The binder covers a mostly helical face of an HPt domain-containing protein from Clostridium, where aliphatic and aromatic side chains lie among charged and polar ones. It is a minibinder of 82 residues that meets this face mainly through its first two helices. All structures and outcomes here are computed rather than measured, and real binding may differ.

Target sequence: MNITEKDLVVEVKEKYRDLVPIFLNARLSDVEKLEVAVEFSDFETVGLIGHSIHGAGGSYGFQFASKLGEELEAAAARENSTEIIAIINSLREYLASVKVTYID

Starting binder: MDEELYDILEDMKDDIADLSNKKDLSPSVIEIVKFKFKEYIQMLKVLMDQSDDDDDEEEIEEQIRKLIAEYKEFIEKVKETQ

Predicted structure:
């Protein structure tokens, strides 16, 4: 999964500014849970977390996170640990690099 | 009144409903659901504290009460399956 420069910019309404740290911290926690789950071949957990990231990412405008969540869900259905690990790494890199711009 | 607020609230309710209505509650699923309840309650409290509109604040407070009640029901469901 290749992250482009415009994937890294997310526009959020000012009134929702204080939700952003909560959202991002929860996704970092998801990364940690995903790492444990894939280590134990717990593909059910990977799929559930992927599904949740897909929905939450879309709702908050973090479209690239949403796409990674969808891909996690698909990779879990294939039970493909190599794909899952690559997606987890992409998600971690995205969360470390994403820039949030606040608008009215 | 805000369409974006209502969308956020609806998505939260849908996510919780999808997770908490599973018939086979593995330990992993249980922990995911608990985490999601806590995440959403925290977000709702932030939205409530920031509200300038008493009608929006009251609506958010009602959603917090409903979510806490759903969490208690989920916990009781988990105890019954043990």
């Amino acid at each position: 999964m290749n992250i482009t420069e415009k994937d890294l910019v997310v526009e959020v309404k000012e009134k929702y500014r204080d939700l952003v740290p909560i959202f991002l911290n929860a996704r970092l926690s998801d990364v940690e849970k995903l790492e444990v789950a894939v280590e134990f071949s717990d593909f059910e957990t990977v799929g559930l977390i992927g599904h949740s990231i897909h929905g939450a990412g879309g709702s908050y405008g973090f479209q690239f996170a949403s796409k990674l969540g969808e891909e996690l869900e698909a990779a879990a259905a294939r039970e493909n640990s190599t794909e899952i690990i690559a997606i987890i790494n992409s998600l971690r890199e995205y969360l470390a690099s994403v820039k949030v711009t606040y608008i009215d | 009144m805000d369409e974006e607020l209502y969308d956020i609230l609806e998505d939260m309710k849908d996510d919780i409903a999808d997770l908490s209505n599973k018939k086979d509650l593995s330990p992993s699923v249980i922990e995911i659901v608990k985490f999601k309840f806590k995440e959403y309650i925290q977000m709702l409290k932030v939205l409530m504290d920031q509200s300038d509109d008493d009608d929006d604040e009251e609506e958010i407070e009602e959603q917090i009460r409903k979510l806490i009640a759903e969490y208690k029901e989920f916990i009781e469901k988990v105890k019954e399956t043990q």

At the start, the binder's N-terminal end lies against target K13, K15 and Y16. Along helix 2, binder M43, V46 and L47 gather around target L19, binder E39 pairs with target R27, and binder V29 and I32 meet target L48 and I49. Each variant is made from the parent, meaning the best design so far, and swap positions always refer to the binder.

The first variant combines L to P at position 5, E to G at position 39 and Q to E at position 42, and the calculation strongly disfavors it. In the parent, binder L5 has a backbone hydrogen bond with target Y16, binder E39 touches target A26 and forms a salt bridge with R27, and binder Q42 rests on target I22. The variant cannot be placed reliably on the target. Proline and glycine both tend to destabilize helices, and glycine cannot form the bridge, but these possible causes are not separable.

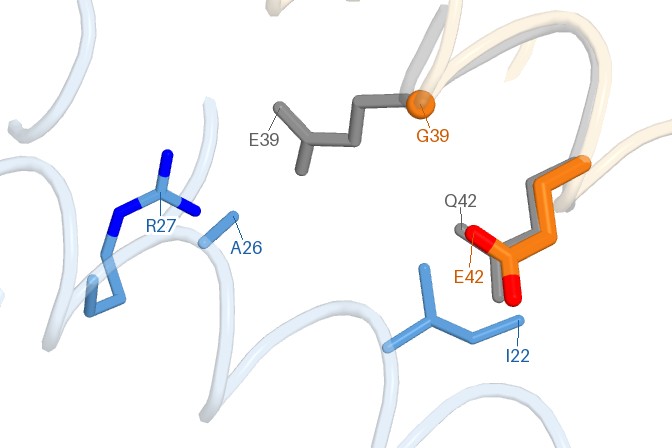
E to G at position 39 and Q to E at position 42 near target I22, A26 and R27, with old side chains in gray, new ones in orange and target residues in blue. Dashes in these pictures mark polar contacts in a single prediction; the text counts only contacts that most of the models share.

Swapping S to R at position 28 is favored. On helix 2, the serine hydrogen bonds to target D42 and touches T45, whereas the arginine lies against D42 and forms a salt bridge. Binder I32 also gains contact with target K33. A long, positive side chain probably suits this acidic site better than a short hydroxyl does. This variant becomes the parent.

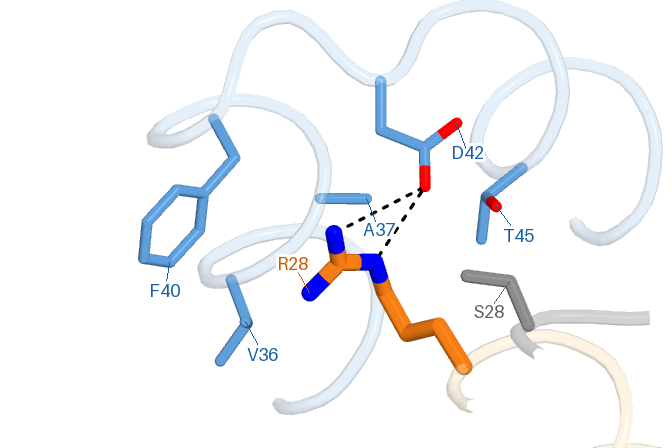
S to R at position 28, with target V36, A37, F40, D42 and T45.

Together, D to E at position 2 and E to L at position 39 are heavily disfavored. Binder D2, in the N-terminal loop, pairs with target K13 and K15 and hydrogen bonds to Y16 in the parent; no dependable arrangement emerges for the variant. The first swap preserves charge while the second removes the partner of target R27, making the leucine the likelier cause.

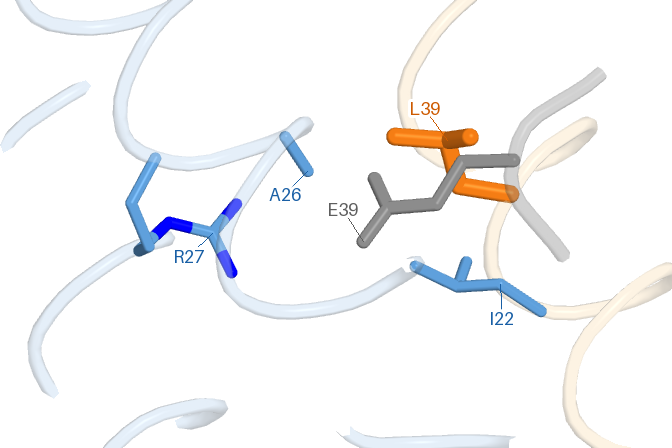
E to L at position 39, beside target I22, A26 and R27.

A variant with E to Q at position 39, Q to D at position 42 and V to N at position 46 is disfavored by a wide margin. Its position on the target is uncertain. The swaps neutralize the acid facing target R27, shorten and charge the side chain on target I22, and put a polar amide where valine touches target D18 and L19. Any of these changes along helix 2 could contribute.

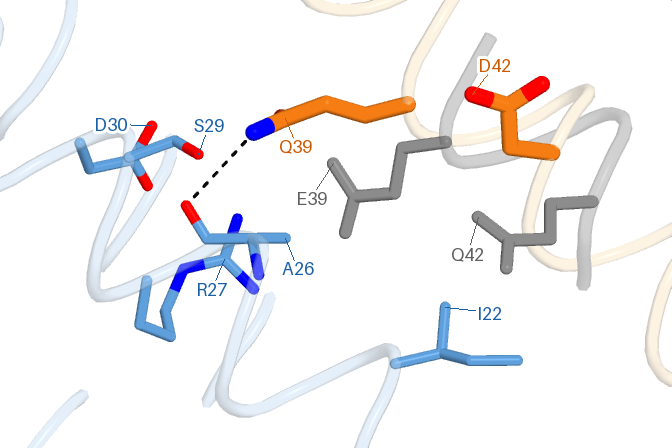
E to Q at position 39 and Q to D at position 42, with target I22, A26, R27, S29 and D30.

On its own, E to R at position 39 is strongly disfavored by the calculation. No well-defined complex is predicted. A positive side chain replaces the acid that pairs with target R27, presumably turning attraction into repulsion. Because nothing else changes, this variant shows that one swap at this position can undo the modelled interface.

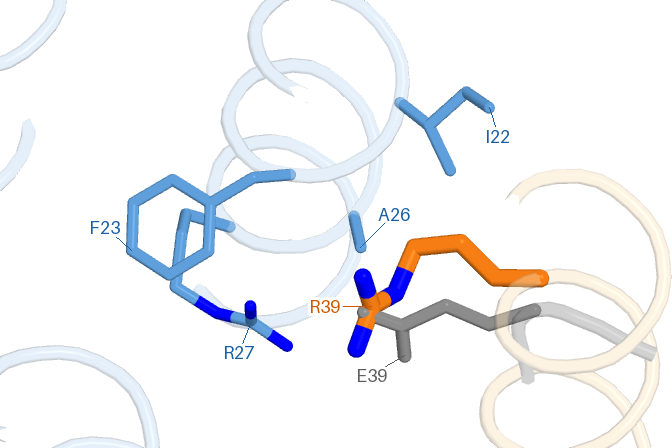
E to R at position 39, with the variant laid onto the parent's pose near target I22, F23, A26 and R27.

Pairing R to K at position 28 with E to D at position 39 is also sharply disfavored. The parent's residues form salt bridges with target D42 and R27, respectively, and although both charges survive, the variant has no reliable placement. Geometry therefore seems to matter as well as charge. Aspartate may be too short to reach target R27, or lysine may be a poor substitute for arginine's broad guanidinium group.

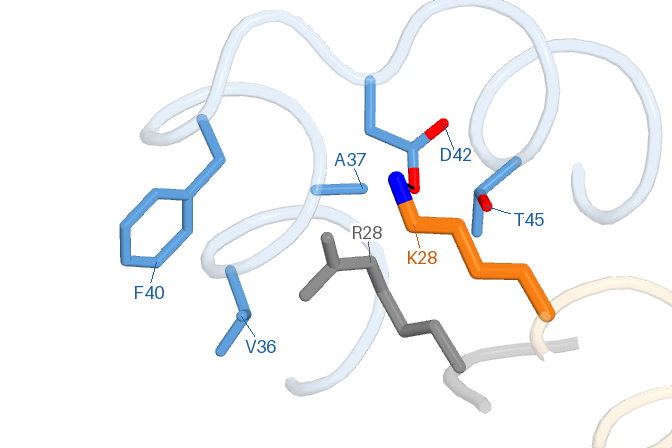
R to K at position 28, near target V36, A37, F40, D42 and T45.

With M to K at position 43 as the only swap, the design is heavily disfavored. The parent's methionine, on helix 2, sits among target L19, I22, F23 and Y60, while the variant's contacts cannot be assigned. The likely difficulty is that this hydrophobic patch would strip water from the lysine's charge without offering a counter-charge.

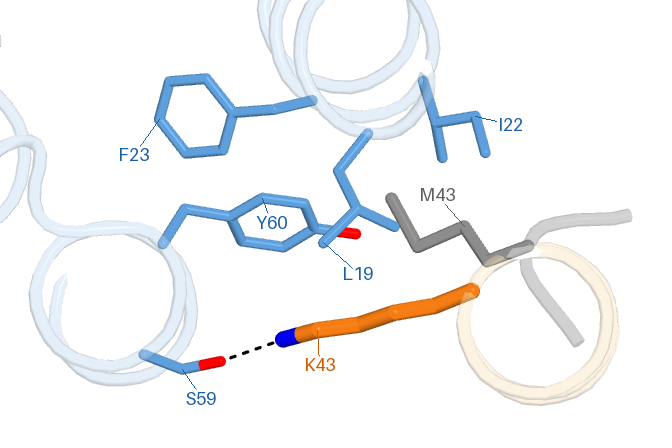
M to K at position 43, among target L19, I22, F23, S59 and Y60.

The combination of L to V at position 5 and V to N at position 46 is strongly disfavored. Binder residue 5 touches target Y16 before and after, while residue 46 shifts from target D18 and L19 to I22. An amide beside nonpolar side chains may be left without hydrogen-bond partners, though valine's weaker preference for helices could also count at position 5.

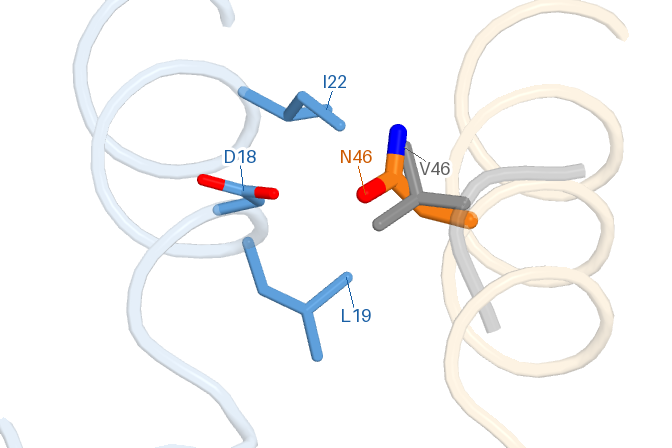
V to N at position 46, with target D18, L19 and I22.

Two swaps on helix 1, D to R at position 7 and L to I at position 9, are favored by the calculation. Binder D7 only grazes target S59, and neither R7 nor either residue at position 9 keeps a steady contact. Elsewhere, binder D18 comes to rest on target H51, and binder D2 loses its hydrogen bond to target Y16. These contacts do not clearly explain the gain. Both swaps are carried forward.

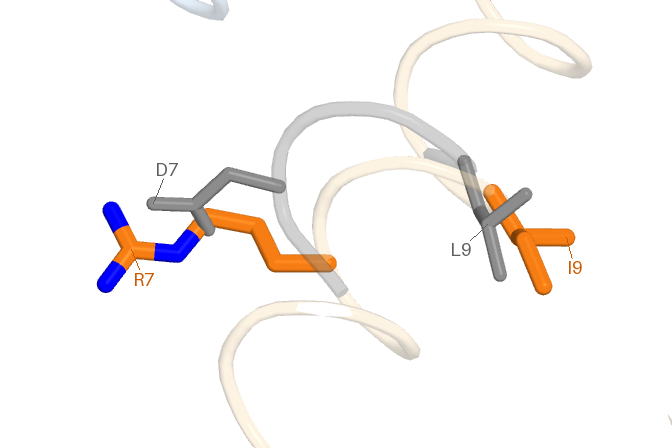
D to R at position 7 and L to I at position 9, with no target residue near enough to draw.

Changing E to Y at position 4 and Q to N at position 50 leaves the design far less favored than the parent. Binder E4 lies against target K13 and Y16, forming a salt bridge with K13; the tyrosine instead meets target Y16, L19 and Y60. Binder Q50 hydrogen bonds to the backbone of target K15, a residue that the asparagine only brushes. Binder D2, R7 and I32 gain contacts, but binder I8, D11 and D15 lose interactions with target Y16, S59 and S52, respectively. The aromatic ring may both forfeit a charge pair and shift helix 1.

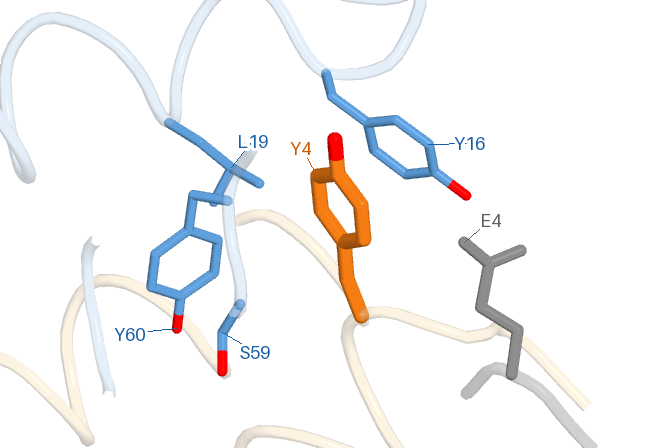
E to Y at position 4, with the old binder laid onto the new pose beside target Y16, L19, S59 and Y60.

For D to N at position 11 with K to R at position 36, the calculation favors the variant. Binder D11 hydrogen bonds to target S59, whereas the asparagine lies against target G55 and S59. Like the lysine, binder R36 hydrogen bonds to target S52 and sits near the positive R27, but it adds a salt bridge with target D30. Binder Q50 moves its hydrogen bond from target K15 to target D18. The new bridge plausibly offsets the nearby repulsion, although neither swap is tested alone. Both enter the parent.

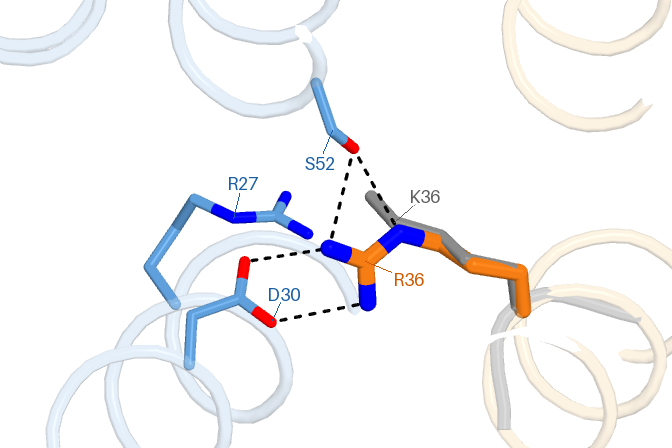
K to R at position 36, with target R27, D30 and S52.

A variant carrying V to I at position 29, F to L at position 35 and V to A at position 46 is favored. The larger isoleucine keeps the contact with target L48 and also reaches T45. The other swaps reduce contact: binder F35 rests on target A26 and S29, but the leucine merely skims S29 and K33, and the alanine only grazes target D18, L19 and I22. Binder N11 now hydrogen bonds to target S59. Fuller packing at position 29, or alanine's strong preference for helices, may account for the gain. All three swaps are retained.

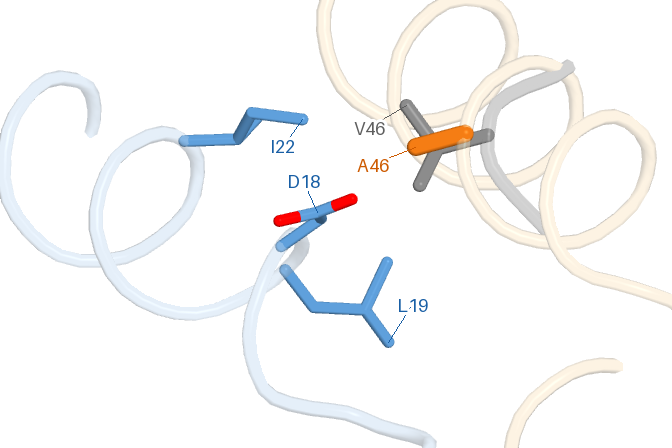
V to A at position 46, near target D18, L19 and I22.

Introducing M to H at position 12 and Q to N at position 50 is neither favored nor disfavored. On helix 1, the histidine hydrogen bonds to target Y60, which the methionine hardly reaches. The asparagine keeps the hydrogen bond to target D18 but loses glutamine's packing against it. An added hydrogen bond thus need not improve a design, and the parent stays.

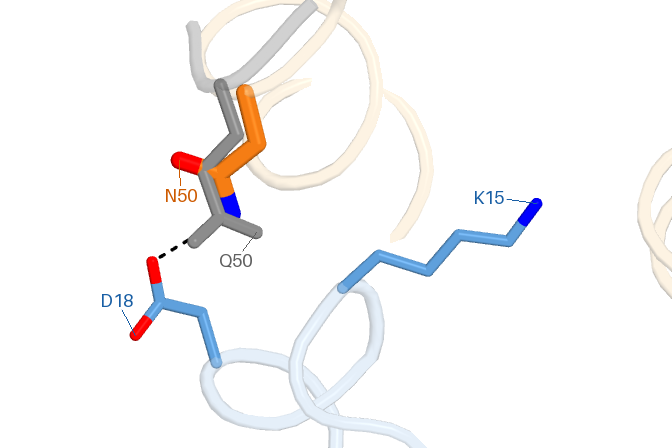
Q to N at position 50 in the two-swap variant, with target K15 and D18.

Taken alone, Q to N at position 50 makes no appreciable difference to the calculation, so it is not kept. The shorter amide still hydrogen bonds to target D18, which appears sufficient here. This points to the tyrosine at position 4 as the likelier problem in the earlier pairing, although the parent has since changed.

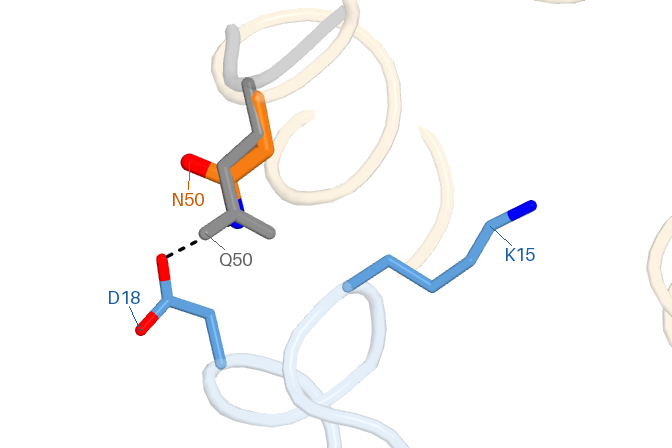
Q to N at position 50 alone, beside target K15 and D18.

The swaps L to M at position 47 and I to K at position 68 come out level with the parent and are not carried forward. Binder L47 touches target Y16 and L19, while the methionine retains only L19. Position 68, on helix 3, has no steady target contact in either form. A hydrophobic side chain of similar size seems adequate at position 47.

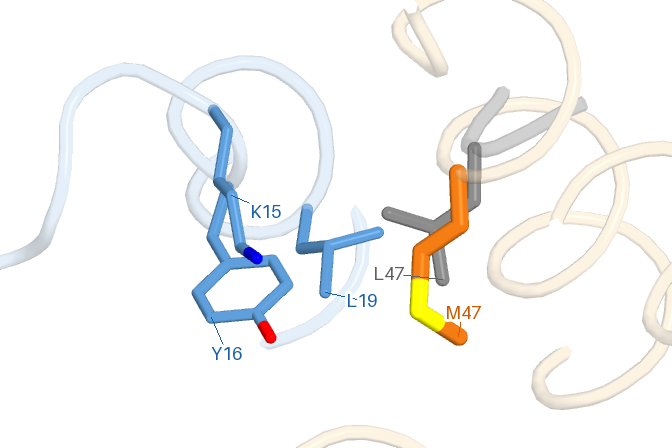
L to M at position 47, with target K15, Y16 and L19.

A swap of K to R at position 22 leaves the calculation indifferent. From this binder loop, either residue forms a salt bridge with target E44. The arginine also leans on target L48, and binder N11 and I29 add contacts with target S59 and E44. The shared positive charge may be what counts, and the parent is unchanged.

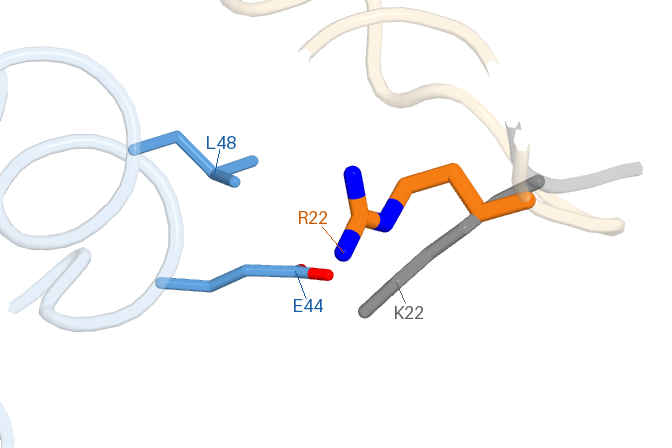
K to R at position 22, near target E44 and L48.

Combining D to N at position 14, K to R at position 22 and M to A at position 43 gives a variant about as favored as the parent, which it does not replace. Binder residue 14 has no steady contact before or after, and R22 again meets target E44 and L48. The alanine scarcely reaches target L19, I22 and Y60 and loses F23, while binder D2 and L5 gain hydrogen bonds with target Y16. Those gains may compensate, but comparison with lysine at position 43 suggests that the patch tolerates lost bulk better than added charge.

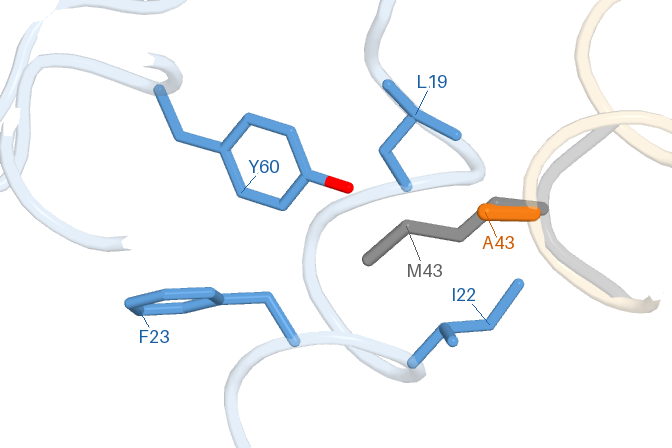
M to A at position 43, among target L19, I22, F23 and Y60.

The best design overall is the parent carrying R7, I9, N11, R28, I29, L35, R36 and A46. It is strongly favored over the start, and its interface is predicted with confidence.

Final binder: MDEELYRIIENMKDDIADLSNKKDLSPRIIEIVKLRFKEYIQMLKALMDQSDDDDDEEEIEEQIRKLIAEYKEFIEKVKETQ

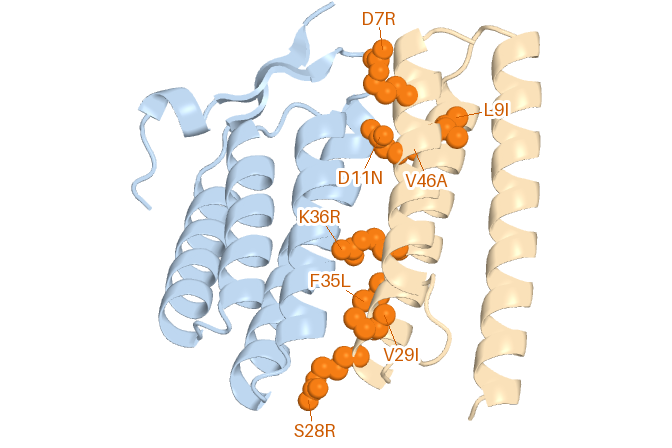
The whole final complex, with the target in pale blue, the binder in pale orange and side chains that differ from the start as orange spheres.

Against this target, the predictions favor complementary charges along binder helix 2. The clearest preference is glutamate at position 39, opposite target R27: every variant replacing it is strongly disfavored, though only arginine is tested alone. Arginine at position 28 suits target D42, and arginine at position 36, favored alongside another swap, reaches target D30 and S52. Outside that helix, the favored design keeps glutamate at position 4 for target K13, and either lysine or arginine at position 22 serves target E44.

The predictions also favor nonpolar side chains at binder positions 43, 46 and 47, around target L19 and I22, with some freedom in size, and the best design sets isoleucines 29 and 32 against target L48 and I49. The changes to avoid are reversing the charge at position 39 or placing lysine at position 43 and, on the weaker evidence of combined swaps, shortening or neutralizing binder E39, or introducing asparagine at position 46, tyrosine at position 4 or helix-breaking residues at the interface.